# Antibody Fv variants against a DUF211 domain-containing protein

The target is a DUF211 domain-containing protein from unclassified Candidatus Bathyarchaeota.

Target sequence: MGKQRPQLSKVVLDVLKPHRPSVVELGKALSQLPGVLSINITLGEVDVDTESVKITIEGNGLNYEEIEKTIKRFGAAIHSIDEVIYS

Starting Fv, numbered sequentially along each chain: VH: QVHLVQSGSELKKPGASVKVSCKASGYTFTDAPMKWVRQAPGQGLEWMGWINTLTGKPAYAQGFTGRFVFSLDTSVDTAFLEISSLKTEDTGIYYCATTVLEELEGLEFIPYELNVWGRGTLVTVSS VL: QSVLTQPPSASGTPGQSVNISCSGSSSNIGRSWVYWYQQLPGTAPKLLIYRSSNRPSGVPDRFSGSKSDTSASLAISGLRSEDEADYYCATYDRSTRAQLFGGGTKLTVL

This is the structural model for those sequences.
């Protein structure tokens, strides 16, 4: 039977980022990561210096370490991991 | 106006090398990967792979992990495809293509739709 | 080896409808969006359908895409002579971690 092992296929992140660079720039950078099929970013609370965003990444064989590195490159911090799917 | 401008046709002998360029304009070069597609004469389209324009890290499809090299010069917004040790079966049209989002639907990014293509570079390898 | 299978040719007369099929597997069409590209003679491919059923701006609504299970279909209604072209389906394949094109379908308008 030619079965596949479960791979990371979805992650939902609550992220706190500076206002710049924008969510558009962050989304474009994440879209270049291996295995990404779609990215959705939703703006949450906005503060004087920062904003919170919900980042939903769907794909096949996602690499969480690369996702984290990309987010950190934008000066952002992952506040929580709200959902993880292996399939 | 978004453009990918590819270098002109090449006529080469077996064993030589060729370097095809793909200059981007009208968008931020590091916002989208550059993808390469081959089309042999009278044949269909074939994925060669892509390069992450932010990190410079290439990924090659199976069958393209040897003589084919993707590279960038971000100072002039240009991607390159180099083919070494050319064979007659390398004859074909080589396209660069990318995904440029003109409209964001709920801030969604779909990286596999190729909506901008270069005109192609014909590489002819004959002895 | 993962393959997207299209009929090598299709034909119709002006005003007719034609469907072009794309057969895949659960590791590609079953899990990923399908894209369609049109290649007019002597030109680069052009995106025709994205996310299995959506049309980019400038693509007429007589072109439509659909997907069911592990297969996709491109439908062209009101066929015109300028629709004569090669048509390619494309998707991502999870098992090989690679993008795929179908073999292409040459559409002739008689």

All structures and binding effects described here are computed predictions, not laboratory measurements.

## Variant 1: histidine in place of heavy Phe109, serine in place of light Tyr92

Heavy Phe109, in CDR-H3, lies against target Val24, Gly27, Lys28 and Ile39, and shares a backbone hydrogen bond with Ile39. Light Tyr92, in CDR-L3, touches target Leu37 and Asn60.

The variant is predicted to bind far more weakly, with no reliable placement on the target. Both substitutions remove nonpolar surface, which may be the cost. The starting design remains the current lead.

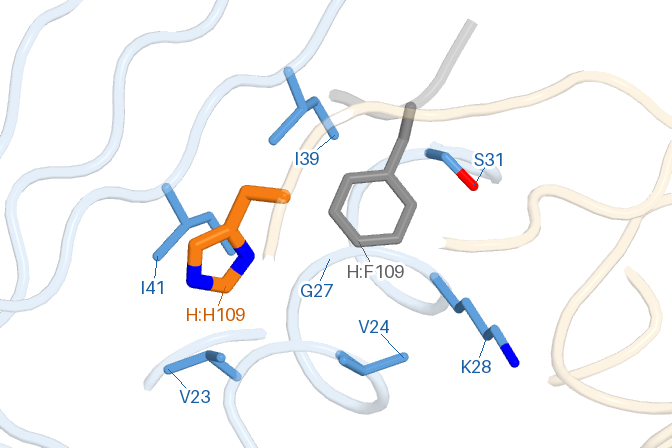
Histidine (orange) in place of heavy Phe109 (gray), overlaid on the earlier pose near target Val24, Gly27, Lys28 and Ile39 (blue). These views use one predicted model apiece and draw its polar contacts as dashes; the text counts only contacts that most of the models share.

## Variant 2: valine in place of heavy Leu107, tyrosine in place of heavy Phe109

Leu107 contacts target Val23 and Ile41 and pairs with the Ile41 backbone, beside the patch Phe109 covers.

The result is a predicted loss, and the binding mode is uncertain. Valine may fall short, or tyrosine's hydroxyl may suit the largely hydrophobic patch poorly. Neither is kept.

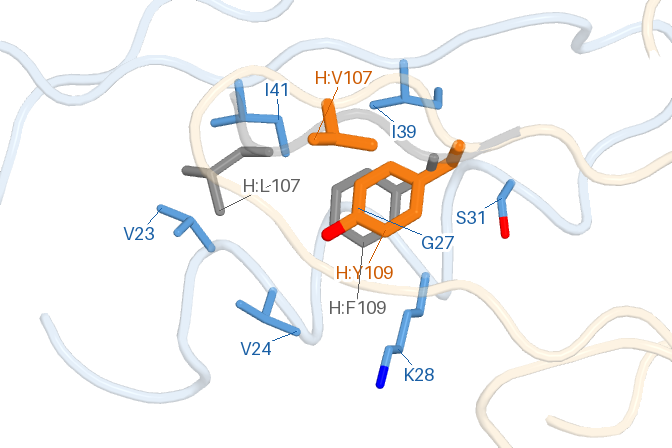
Valine in place of heavy Leu107 and tyrosine in place of heavy Phe109, near target Val23, Val24, Ile39 and Ile41.

## Variant 3: alanine in place of heavy Pro33, isoleucine in place of heavy Leu54

Pro33, in CDR-H1, rests against target Gln32. Leu54, in CDR-H2, meets Ala29 on the same target helix.

A large predicted gain makes this the current lead. Ala33 adds a backbone hydrogen bond to Gln32, plausibly because it has the amide hydrogen proline lacks. Ile54 touches both Ala29 and Gln32, while light Tyr92 and Arg94 gain hydrogen bonds to target Asn60 and Gly59, respectively. Either substitution could be responsible.

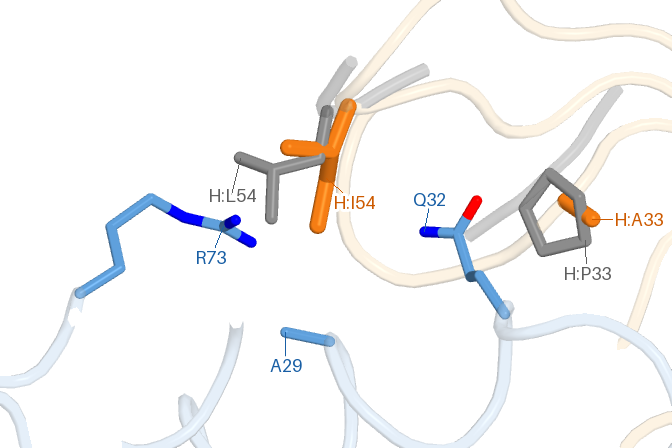
Alanine in place of heavy Pro33 and isoleucine in place of heavy Leu54, with target Ala29 and Gln32.

## Variant 4: valine in place of heavy Ile110, leucine in place of light Tyr92

Ile110 touches target Ser38. Tyr92 lies against target Leu37 and Asn60, now with a hydrogen bond to the latter.

Predicted binding is much weaker, and no dependable complex emerges. Leucine offers neither a ring nor a polar group, a possible reason, though the smaller valine may contribute. Both are dropped.

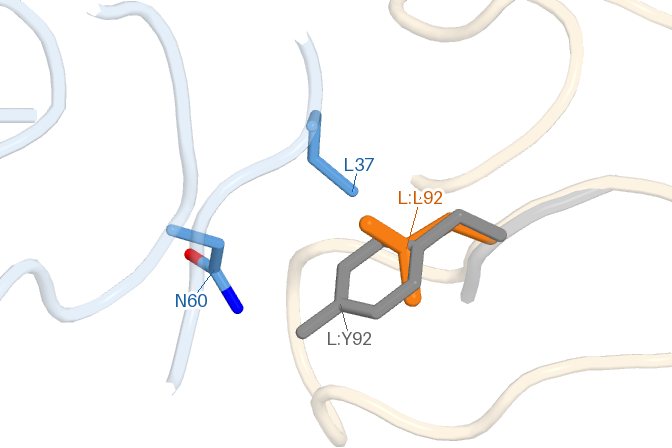
Leucine in place of light Tyr92, overlaid on the earlier pose beside target Leu37 and Asn60.

## Variant 5: arginine in place of heavy Glu108, leucine in place of heavy Phe109

Glu108 sits against target Asn40, and Phe109 spans target Val24, Gly27, Lys28, Ile39 and Ile41.

This pair brings a large predicted loss and is set aside. Arg108 only grazes target Ser38 and Ile39. Leu109 keeps the backbone bond, but its side chain reaches just Gly27 and Ser31, suggesting it cannot fill the ring's space.

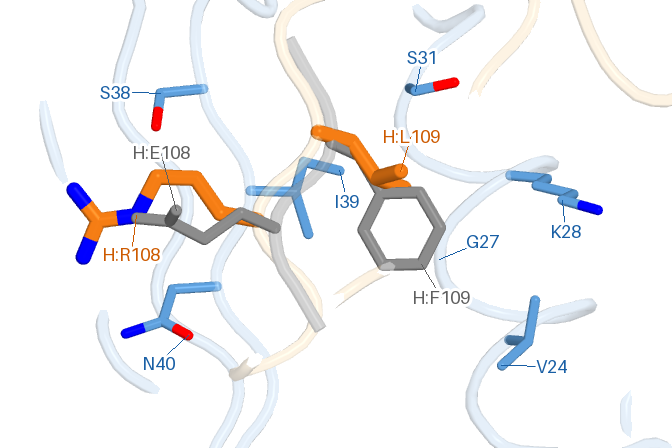
Arginine in place of heavy Glu108 and leucine in place of heavy Phe109, near target Gly27, Ser31, Ile39 and Asn40.

## Variant 6: arginine in place of heavy Glu108, tryptophan in place of light Tyr92

Glu108 again starts against target Asn40, and Tyr92 against target Leu37 and Asn60.

The variant is predicted to bind more tightly and becomes the current lead. Arg108 retains the Asn40 contact. Trp92 covers target Pro34, Gly35 and Asn60 and hydrogen-bonds to the Asn60 backbone; its broad ring probably suits these loops. Light Ser27 and Arg31 also engage Asn60, although heavy Asn52 and light Arg94 lose hydrogen bonds. Since Arg108 is tolerated here, Leu109 is the likelier problem in variant 5.

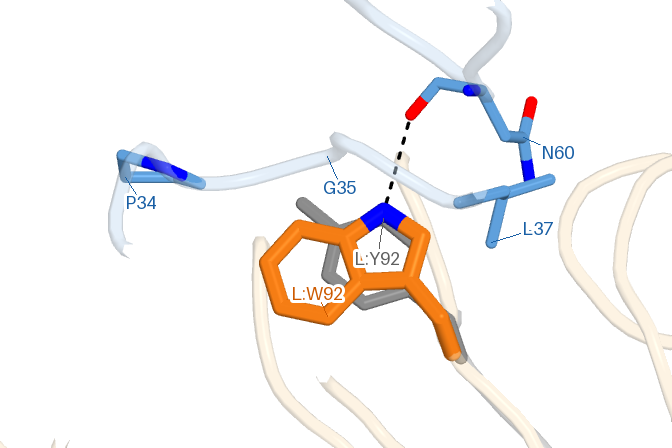
Tryptophan in place of light Tyr92, with the old binder overlaid on the new pose at target Pro34, Gly35, Leu37 and Asn60.

## Variant 7: proline in place of heavy Asn52, methionine in place of heavy Phe109

Asn52, in CDR-H2, contacts target Gln32, while Phe109 bridges the target's helix and strand.

A large predicted loss rules the pair out. Pro52 hardly reaches Gln32, and light Arg94 loses its hydrogen bond to target Gln4. Met109 keeps the helix contacts and backbone bond, but its side chain leaves target Ile39. Proline may distort the loop, or flexible methionine may fit less snugly.

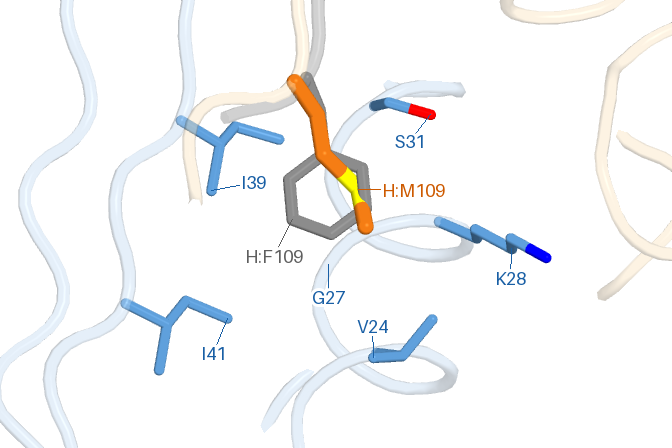
Methionine in place of heavy Phe109, near target Val24, Gly27, Lys28 and Ile39.

## Variant 8: glutamine in place of both heavy Gly106 and heavy Tyr112

Gly106 skims target Asn40 and Ile41. Tyr112 touches target Val36 and hydrogen-bonds to the Gly35 backbone.

Predicted binding is essentially unchanged, so the current lead stays. Gln106 remains marginal and Gln112 makes no lasting contact, suggesting that the tyrosine's interactions are dispensable.

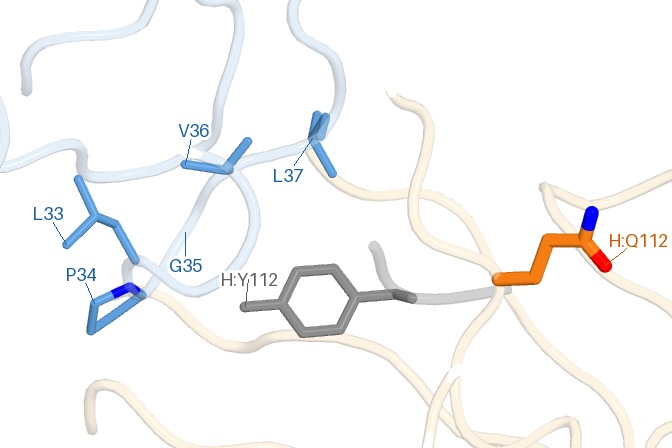
Glutamine in place of heavy Tyr112, near target Gly35 and Val36.

## Variant 9: asparagine in place of heavy Arg108, tyrosine in place of light Asn28

Arg108 lies against target Asn40. Asn28, in CDR-L1, just brushes target Asn60.

The variant is predicted to bind about as well and is not adopted. Asn108 hydrogen-bonds to Asn40, and Tyr28 stays peripheral. Heavy Thr55 reaches target Arg73 and light Arg31 reaches target Ser87, with no evident benefit. Position 108 seems to accept varied polar side chains.

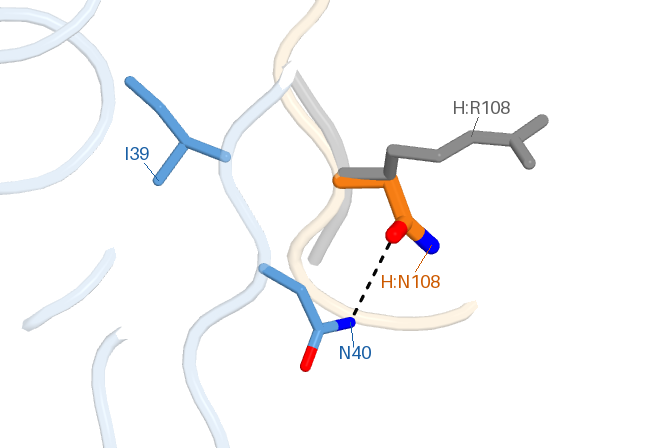
Asparagine in place of heavy Arg108, beside target Ile39 and Asn40.

## Variant 10: threonine in place of both heavy Ile51 and light Arg94

Ile51 has only slight contact with target Gln32. Arg94, in CDR-L3, hydrogen-bonds to target Gln4, Asn60 and the backbones of Arg5 and Ser87, and lies along Gln7, Asn60 and Gly61.

The pair is predicted to bind far more weakly and is discarded. Thr51 is as marginal as before, whereas Thr94 retains only contact with Asn60. Losing arginine's reach and hydrogen-bond donors is the likely cause.

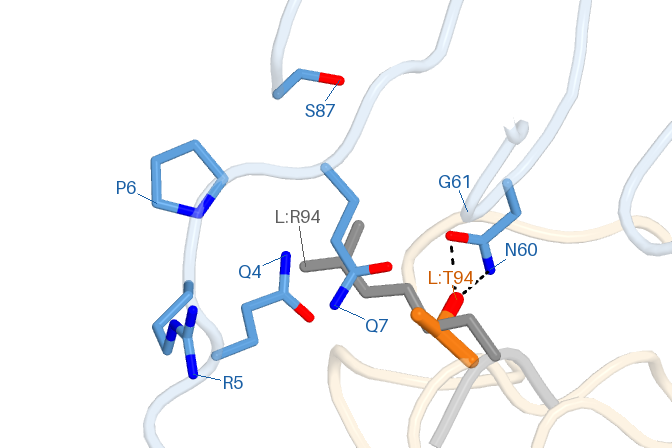
Threonine in place of light Arg94, among target Gln4, Arg5, Gln7, Asn60, Gly61 and Ser87.

## Variant 11: threonine in place of heavy Ile54, glutamine in place of heavy Gly106

Ile54 rests on target Ala29, and Gly106 sits at the fringe of target Asn40 and Ile41.

The predicted loss is large, and neither substitution is retained. Thr54 leaves Ala29 and only grazes target Gln32. Heavy Ala33 loses contact with Gln32, and light Arg94 its bond to target Arg5. Gln106 is still marginal and was tolerated in variant 8, pointing to lost hydrophobic bulk at 54.

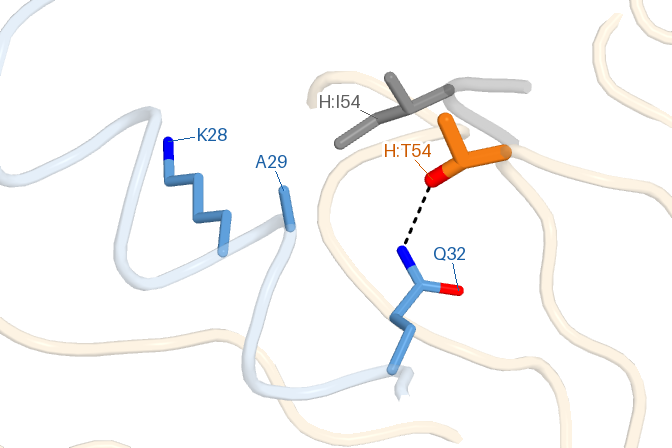
Threonine in place of heavy Ile54, near target Lys28, Ala29 and Gln32.

## Variant 12: asparagine in place of both heavy Pro111 and heavy Tyr112

Pro111 nestles against target Ser31, Val36 and Leu37, and Tyr112 engages target Gly35 and Val36.

Binding is predicted to weaken sharply, with no trustworthy pose, so the current lead stands. Because position 112 tolerated glutamine, the likelier cause is losing proline's nonpolar contacts or its restraint on CDR-H3.

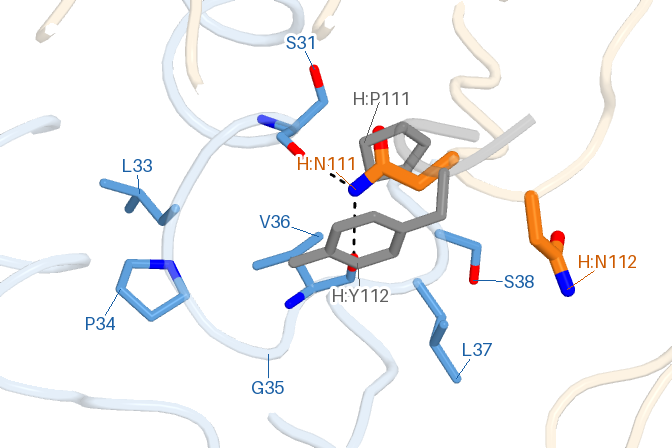
Asparagine in place of heavy Pro111 and Tyr112, near target Ser31, Gly35, Val36 and Leu37.

## Variant 13: threonine in place of both heavy Asn52 and light Ser27

Asn52 touches target Gln32. Ser27, in CDR-L1, hydrogen-bonds through its backbone to target Asn60.

The outcome is a large predicted loss, and both are dropped. Each threonine preserves the old interaction, and Thr27 adds contact with target Gln4, while light Arg94 loses its bond to Gln4. These small shifts do not explain so large a loss.

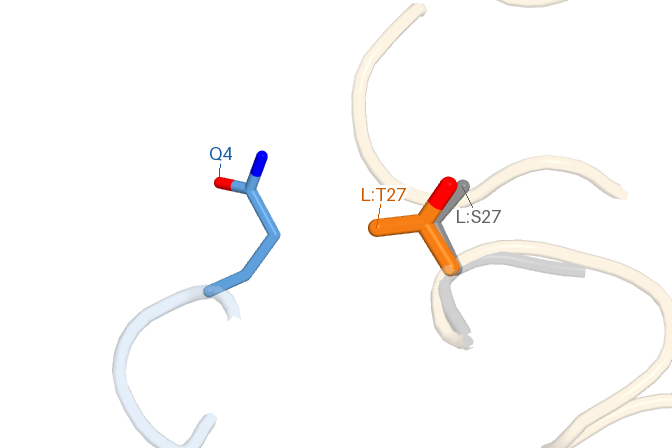
Threonine in place of light Ser27, beside target Gln4.

## Variant 14: isoleucine in place of heavy Tyr112, alanine in place of heavy Asn115

Tyr112 meets target Gly35 and Val36. Asn115, also in CDR-H3, makes no persistent target contact.

This variant is predicted to bind more tightly and takes over as the current lead. Neither new residue steadily touches the target. Heavy Thr55, heavy Leu101 and light Ser26 gain contacts with target Arg73, Ser31 and Gln4, respectively, while heavy Asn52, Phe109 and Pro111 lose some. The benefit may come indirectly, through loop shape.

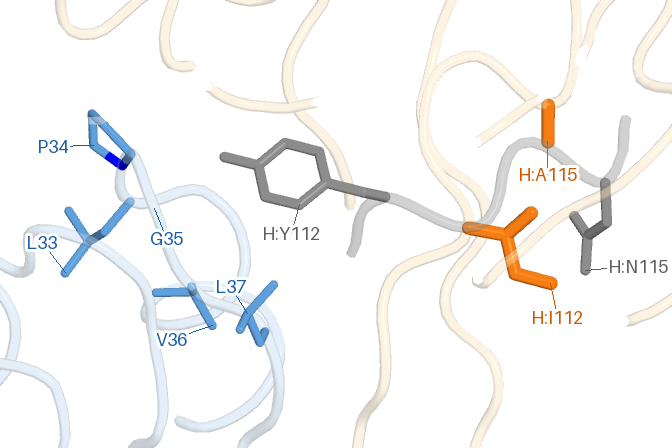
Isoleucine in place of heavy Tyr112 and alanine in place of heavy Asn115, with target Gly35, Val36 and Leu37.

## Variant 15: leucine in place of heavy Asp31, tyrosine in place of light Arg94

Asp31, in CDR-H1, forms a salt bridge with target Lys28. Arg94 hydrogen-bonds to the backbones of target Arg5 and Ser87 and touches Gln7, Asn60 and Gly61.

A large predicted loss leaves the current lead in place. Leu31 touches target Glu25 and Lys28 but cannot pair charges. Tyr94 contacts Gln7 and Asn60 without the hydrogen bonds. A salt bridge to target Glu66 passes from light Arg97 to heavy Lys57. Either substitution could be costly, since both give up polar interactions.

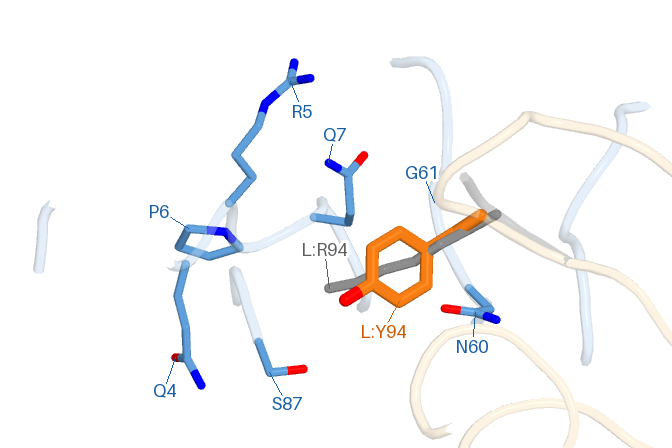
Tyrosine in place of light Arg94, among target Arg5, Gln7, Asn60, Gly61 and Ser87.

## The final design

Variant 14 is best overall, with a confidently modelled interface and far tighter predicted binding than the start. It carries heavy Ala33, Ile54, Arg108, Ile112 and Ala115, and light Trp92.

Final sequence: VH: QVHLVQSGSELKKPGASVKVSCKASGYTFTDAAMKWVRQAPGQGLEWMGWINTITGKPAYAQGFTGRFVFSLDTSVDTAFLEISSLKTEDTGIYYCATTVLEELEGLRFIPIELAVWGRGTLVTVSS VL: QSVLTQPPSASGTPGQSVNISCSGSSSNIGRSWVYWYQQLPGTAPKLLIYRSSNRPSGVPDRFSGSKSDTSASLAISGLRSEDEADYYCATWDRSTRAQLFGGGTKLTVL

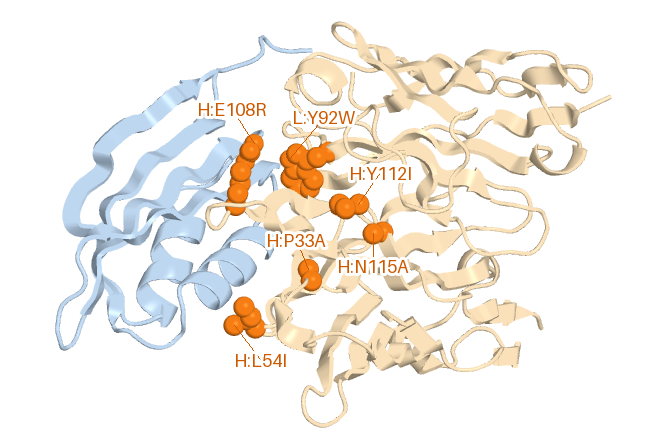
The final complex, with the target pale blue, the binder pale orange and side chains that differ from the start as orange spheres.

## What this target wants from a binder

Every substitution was tested in a pair, so preferences at single positions are inferred. The predictions favor a CDR-H3 whose backbone pairs with target Ile39 and Ile41, with leucine at heavy 107 and phenylalanine at 109 covering the hydrophobic surface between strand and helix. Along that helix, they favor heavy Asp31 opposite target Lys28, alanine at heavy 33 and hydrogen bonds from heavy Thr30 and Thr53 at target Gln32, and a bulky aliphatic residue at heavy 54 against target Ala29.

On the light chain, they favor a large aromatic at 92, best tryptophan, over target Pro34, Gly35 and Asn60, and arginine at 94 to reach the backbones of target Arg5 and Ser87.

Heavy 106, 108 and 112 appear more permissive. The predictions discourage replacing heavy Phe109, Asn52 or Pro111, putting a small polar residue at heavy 54, removing the ring at light 92, or giving up light Arg94.